User: The target is a dTTP/UTP pyrophosphatase from Clostridia, with this sequence: MRNIVLASSSPRRKDLLEQIKLPFEIIPSDIEENISELSGTPAKKAEQLSYQKARDVADKVQKGLILGADTIVVIDDEILGKPKDSEDAYNMLKKLSGKEHEVITGICLLDLDNKIELIQHETTFVKFIELDDEKIKAYIKSGEAFGKAGSYAAQGVGAIFVKGIKGCYSNIVGLPLNRLGNMLEKLNEKIIK

The starting design is a 63-residue minibinder: MSGEELRQNPAYRRALQRARDFADRHGPGSRRSPEYFELWENIRLVASDILDEDDDDVIIFAG

In silico complex, binder last:
Amino acid sequence: MRNIVLASSSPRRKDLLEQIKLPFEIIPSDIEENISELSGTPAKKAEQLSYQKARDVADKVQKGLILGADTIVVIDDEILGKPKDSEDAYNMLKKLSGKEHEVITGICLLDLDNKIELIQHETTFVKFIELDDEKIKAYIKSGEAFGKAGSYAAQGVGAIFVKGIKGCYSNIVGLPLNRLGNMLEKLNEKIIK
Amino acid sequence: MSGEELRQNPAYRRALQRARDFADRHGPGSRRSPEYFELWENIRLVASDILDEDDDDVIIFAG
Repeated sequence: MRNIVLASSSPRRKDLLEQIKLPFEIIPSDIEENISELSGTPAKKAEQLSYQKARDVADKVQKGLILGADTIVVIDDEILGKPKDSEDAYNMLKKLSGKEHEVITGICLLDLDNKIELIQHETTFVKFIELDDEKIKAYIKSGEAFGKAGSYAAQGVGAIFVKGIKGCYSNIVGLPLNRLGNMLEKLNEKIIK
Repeated sequence: MSGEELRQNPAYRRALQRARDFADRHGPGSRRSPEYFELWENIRLVASDILDEDDDDVIIFAG
């Protein structure tokens, strides 16, 4: 298994790659993530951002296997990114309360060694319980909401907001591990064998 | 259907060349642009059509 260059500073994506024991190093991308300026479906926008992140890092390293990713939350045709501040986080959690939303991650693998490129996305449906204002404010005060699309973490305290899911759980965390494994196999990289 | 068959297809090679020409004209940073991604997406769509596969399953041979 080749060493993966993760084009992300996300602690959650780091933890997920460690969970499946992939050899990797982190080189954060430095791009402006203006998803509102992109065109197409939310899934295509997530794919494009994952590609832009991977390509930014590819310009720095010149070789190896680069992994880019971008996670968004979609509810009522609105894309929720990472909250800018506490007020933004509050508004996002109010929108998610008592409803079903989609978590979409774009994934890009750039194989600079073999000049192969692959981009896919994964969608998971998530249903929230009703959230009262005091629960929302306490959650935001904990600090867990920041740095996370939709202002919550399904692998942390935010797990208590999740009534149910349909699809890949690790996708909600920040990287759909089943899809990543399948993509790596297309590049003749196997996690188990 | 192998990457070798795809690389030999004229429509695929034309799509790939258009993306290369764009990058050559606009410099190395242009590959991060929305315009380049549209060209990249077109390569994937052409490959998907040639292979009769979903575009998500298609691998791009950029060399």

How does it sit on the target?

Model: Every structure and binding effect here is computed rather than measured. The binder's third helix lays Y36, F37 and W40 around target Y51, while binder R44 pairs with target E47. A preceding loop reaches target R55, D56 and D59. Near the binder's C-terminus, a short strand forms backbone hydrogen bonds with target K115 and E117.

User: What does I59R do?

Model: Predicted affinity falls sharply. Binder I59, in the loop before the strand, rests against target I116, L118 and K186. The candidate cannot be placed reliably, so its contacts are unknown, but a charged group probably suits this largely greasy patch poorly.

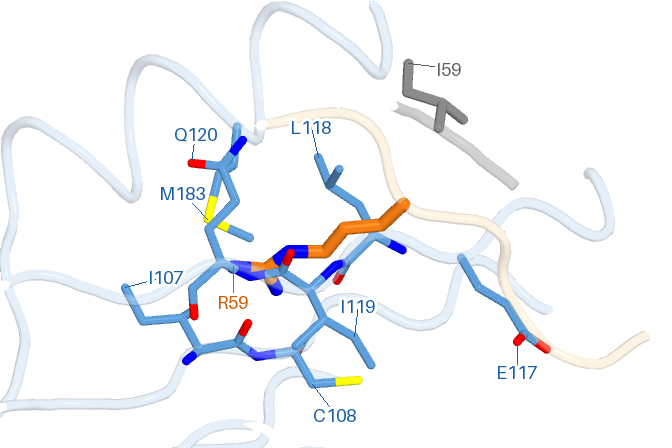
I59R is overlaid on the earlier pose near target L118, I119 and M183, with the old side chain gray, the new one orange and target residues blue. Each close-up shows one of several predicted models, with close polar atoms joined by dashes; the text follows the consensus of the predictions, so the two can differ.

User: And D57S?

Model: Predicted affinity is essentially unchanged. This binder loop residue hydrogen-bonds to target K186 through its backbone, which serine does too. The starting design remains the current lead.

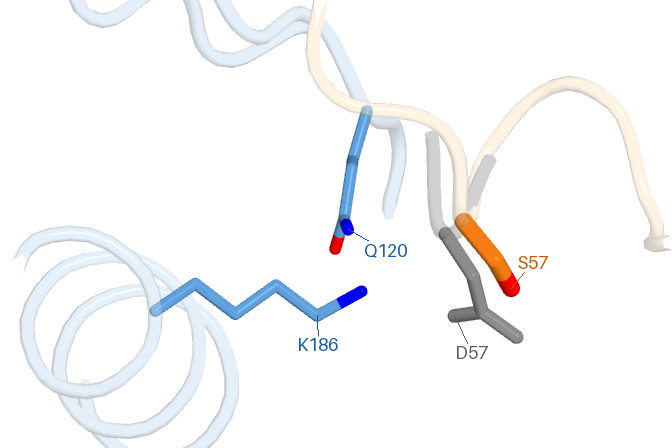
D57S is shown with target Q120 and K186.

User: How does Y36I fare?

Model: There is a large fall in predicted affinity. Binder Y36 lies against target Y51, and with isoleucine no dependable binding pose emerges. A shorter, branched side chain presumably cannot replace the contact between aromatic rings.

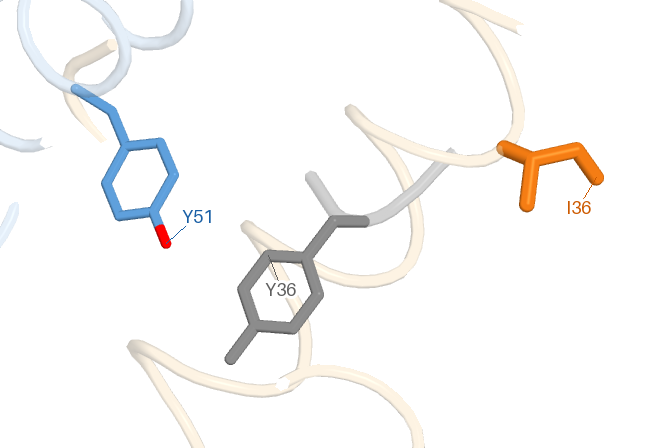
Y36I is overlaid on the earlier pose beside target Y51.

User: What about F37H together with D57L?

Model: Predicted affinity falls steeply. Binder F37 nestles among target E47, Q48, Y51 and I119, while the candidate's placement is uncertain. Putting a smaller, more polar histidine there is the likelier cause, since position 57 tolerates serine, but neither substitution is tested alone.

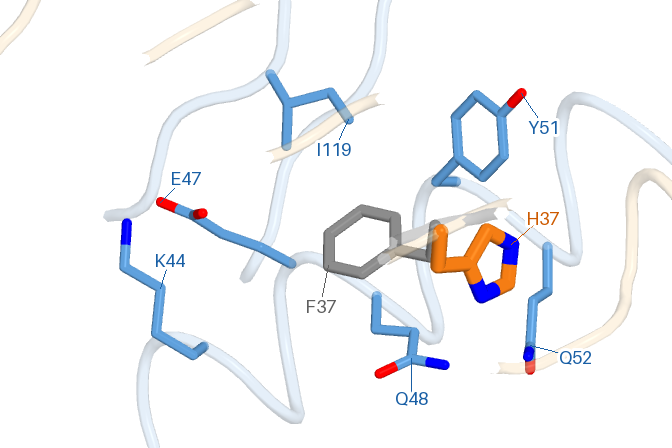
F37H is overlaid on the earlier pose among target E47, Q48, Y51 and I119.

User: What happens with R32M?

Model: Predicted affinity falls. In the binder loop, methionine keeps arginine's contacts with target Q52, R55 and D56 and adds I31, but cannot form the salt bridge to target D59. Binder D55 and D57 also lose their links to target K44 and K186, respectively. The extra packing apparently does not repay these polar losses.

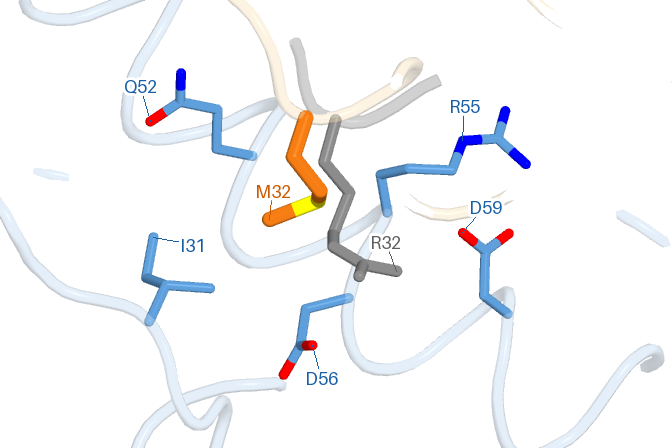
R32M is shown with target I31, Q52, R55, D56 and D59.

User: And E41L?

Model: Predicted affinity rises, and this candidate becomes the current lead. On the third helix, binder E41 forms a salt bridge with target K44 but sits near the negative target E47. Leucine leans against K44 without that repulsion, which may explain the gain. Binder E38 now pairs with target K44 as binder D55 lets go, and binder R32 adds a salt bridge to target D56.

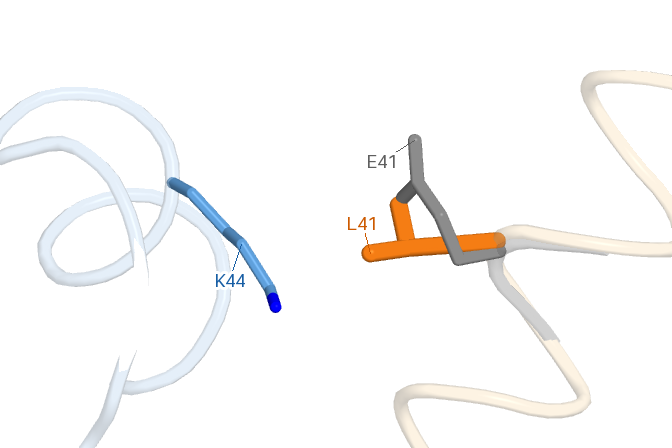
E41L is shown beside target K44.

User: What does D57E do on that background?

Model: It leaves predicted affinity about level. In the current lead, binder D57 only grazes target Q120 and K186. The longer glutamate makes a salt bridge with K186, but perhaps gains little over interacting with water. It is not kept.

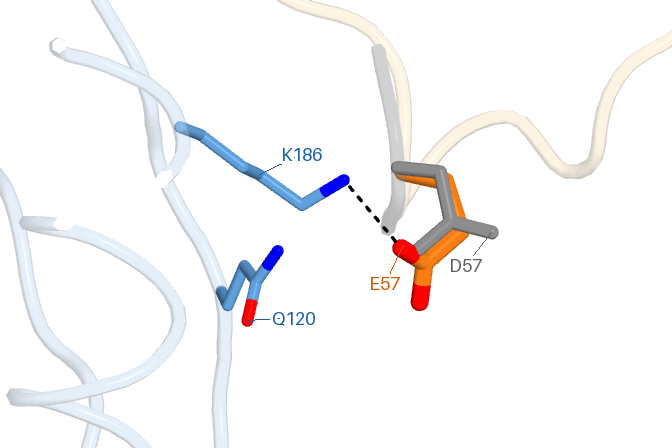
D57E is shown with target Q120 and K186.

User: And D57F?

Model: Predicted affinity hardly moves. Phenylalanine merely brushes target L118 and Q120, so the ring seems to find no pocket. Aspartate stays.

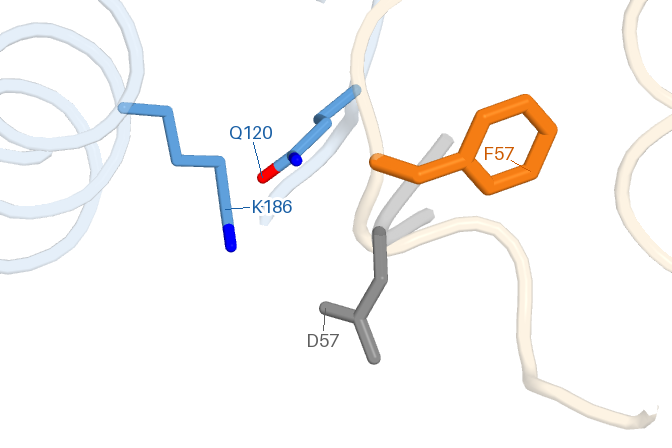
D57F is shown near target Q120 and K186.

User: How about D56Q in the binder?

Model: Predicted affinity rises, so Q56 joins L41 in the current lead. The loop's aspartate sits close to the like charge of target E47. Glutamine removes that charge, keeps the backbone hydrogen bond to target Q120, packs against Q120 and H121, and hydrogen-bonds to both the backbone and side chain of H121. These new contacts probably matter, because the D57S candidate also relieves that repulsion, without benefit.

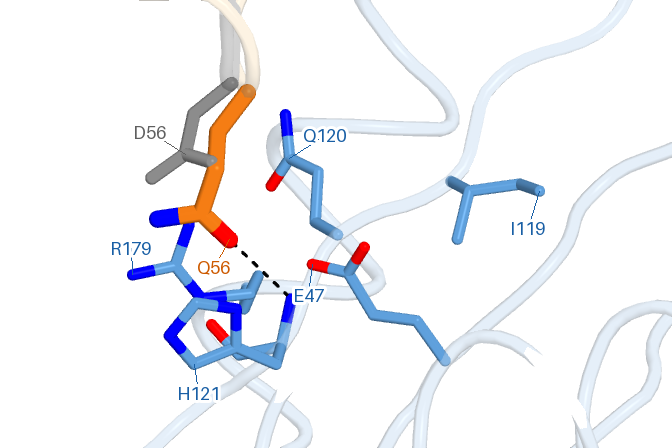
D56Q is shown with target E47, Q120 and H121.

User: What comes of combining D21E, W40Y, A62I and G63D?

Model: Together they make predicted affinity fall, and none is carried forward from this candidate. Binder Y40 still touches target Y51, E117 and I119, but lacks tryptophan's hydrogen bond to E117, and binder F37 loses a contact with target K44. Binder I62 adds packing against target K115 and E117, and binder D63 gains a backbone hydrogen bond to K115. Position 21, on the binder's second helix, has no lasting target contact. Losing the tryptophan is a plausible cause, though it is not isolated.

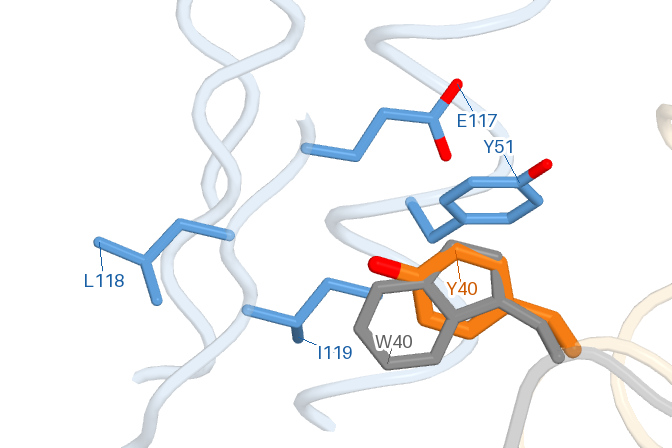
W40Y is shown with target Y51, E117 and I119.

User: And A62K with G63D?

Model: This pair brings a rise in predicted affinity, and both enter the current lead. Binder K62 keeps alanine's strand pairing with target K115 and lays its longer side chain along K115 and E117. Terminal D63, like glycine, only skims K115. The added packing may be responsible, but the two contributions cannot be separated.

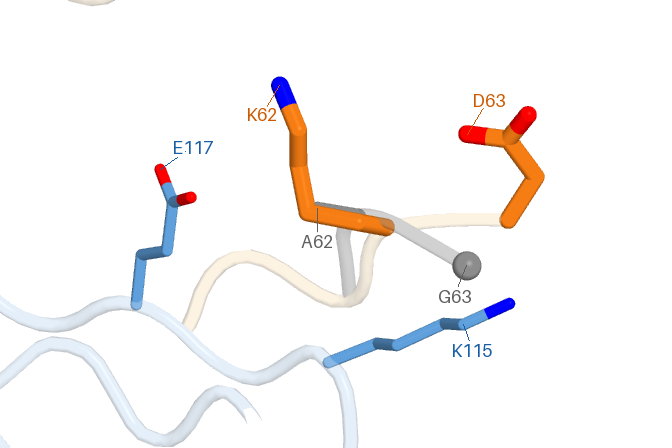
A62K and G63D are shown with target K115 and E117.

User: What about D21A, I59L, I60V and F61Y together?

Model: Predicted affinity rises, and the current lead takes all four. Binder L59 contacts target I116 and L118, whereas isoleucine in the preceding lead contacts I116 and K186. On the strand, V60 preserves the backbone pairing and packing with target E117, and Y61 still rests on target I116. Binder A21 makes no steady contact. Leucine may fit the hydrophobic patch better, but no single substitution can take the credit.

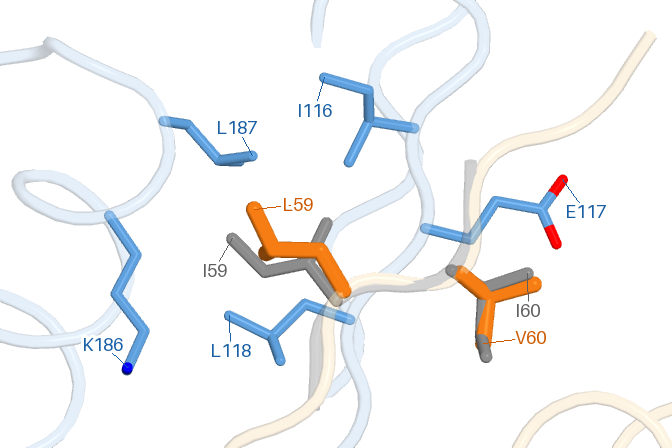
I59L and I60V are shown with target I116, E117, L118 and K186.

User: What does G3P do?

Model: Predicted affinity holds steady. Neither residue, on the binder's first helix, engages the target, and glycine is retained.

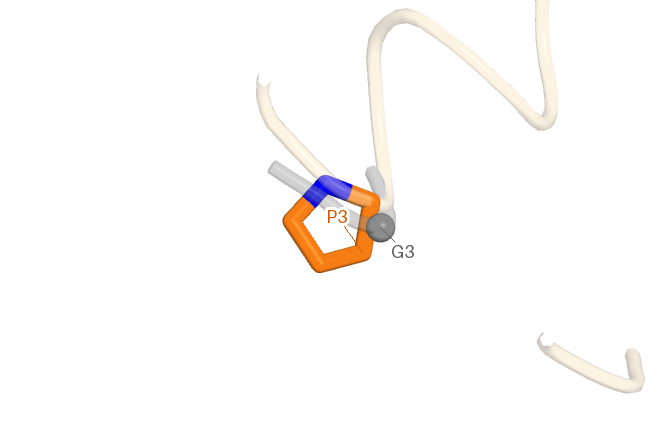
G3P is shown with no target residue close enough to draw.

User: And R44I?

Model: Predicted affinity falls a long way. From the third helix, binder R44 makes a salt bridge to target E47 and a hydrogen bond to the backbone of target I119. Short, nonpolar isoleucine can make neither, which likely explains much of the loss. Binder E38 also loses its salt bridge to target K44, and binder Q56 a hydrogen bond to target H121, although binder L59 picks up target K186. Arginine stays.

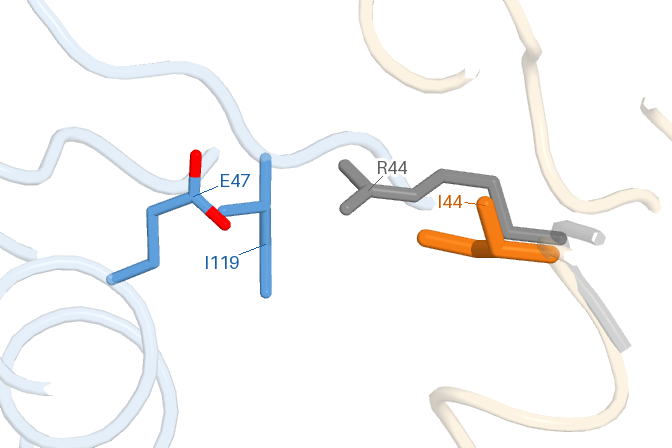
R44I is shown with target E47 and I119.

User: How does D63L fare?

Model: There is no appreciable change in predicted affinity. In the current lead, the binder's terminal residue hydrogen-bonds to target K115 through its backbone, and leucine does the same. D63 remains.

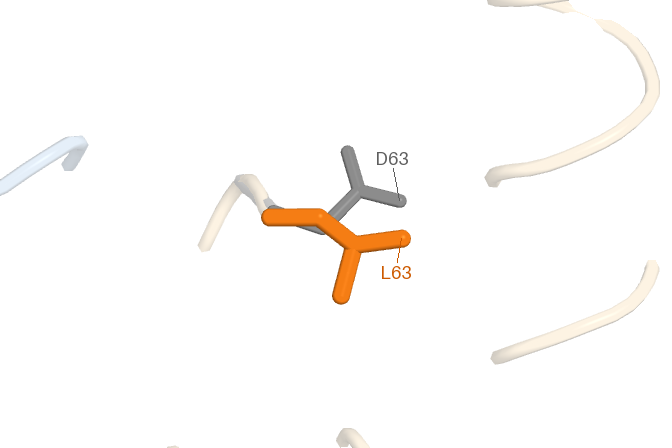
D63L is shown with no target residue close enough to draw.

User: And K62W?

Model: Predicted affinity stays about the same. Tryptophan keeps the strand pairing with target K115 and the packing on target E117, trading side-chain contact with K115 for a hydrogen bond to E117. The exchange appears even, and lysine is retained.

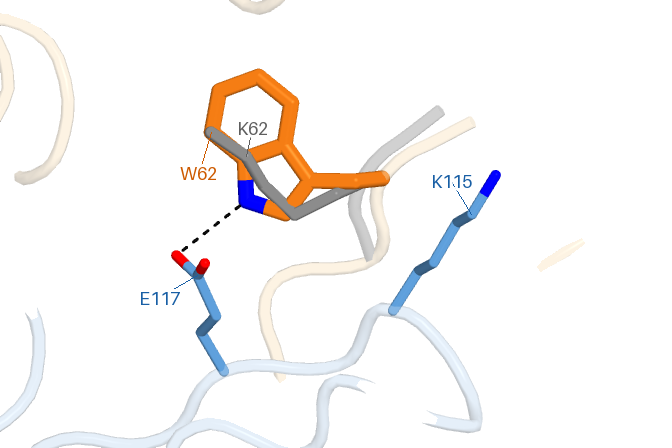
K62W is shown with target K115 and E117.

User: Which design comes out best overall?

Model: It carries D21A, E41L, D56Q, I59L, I60V, F61Y, A62K and G63D. Its predicted affinity is far above the starting design's, and its interface is confidently modelled.

Its sequence is: MSGEELRQNPAYRRALQRARAFADRHGPGSRRSPEYFELWLNIRLVASDILDEDDQDVLVYKD

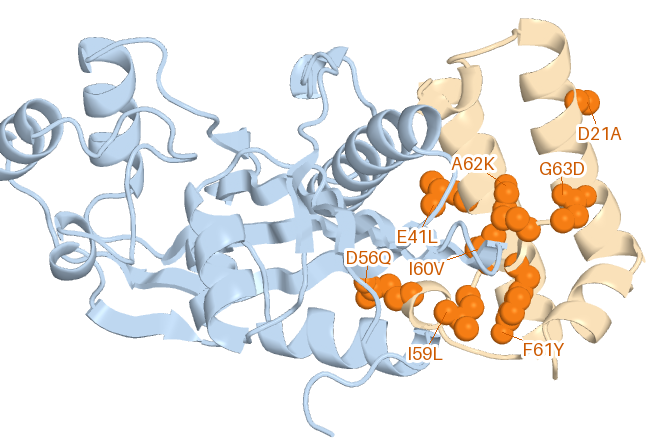
The final complex is shown with the target pale blue, the binder pale orange and side chains that differ from the start as orange spheres.

User: What does this target want from a binder?

Model: The predictions favor an aromatic cluster of binder Y36, F37 and W40 around target Y51, with the most direct evidence for Y36. They favor arginine at binder 44 to reach target E47 and the I119 backbone, and at binder 32 to reach target D56 and D59. Near target E47, neutral residues do better than acids: leucine at binder 41 against target K44, and glutamine at binder 56 bonding to target H121.

Binder 59 is best kept aliphatic against target I116 and L118, followed by a strand pairing with target K115 and E117, where lysine or tryptophan serves at binder 62. Binder positions 3, 57 and 63 are indifferent to the single substitutions tried. The predictions argue against putting arginine at 59, shrinking the aromatic cluster, or exchanging binder R32 or R44 for a hydrophobic residue.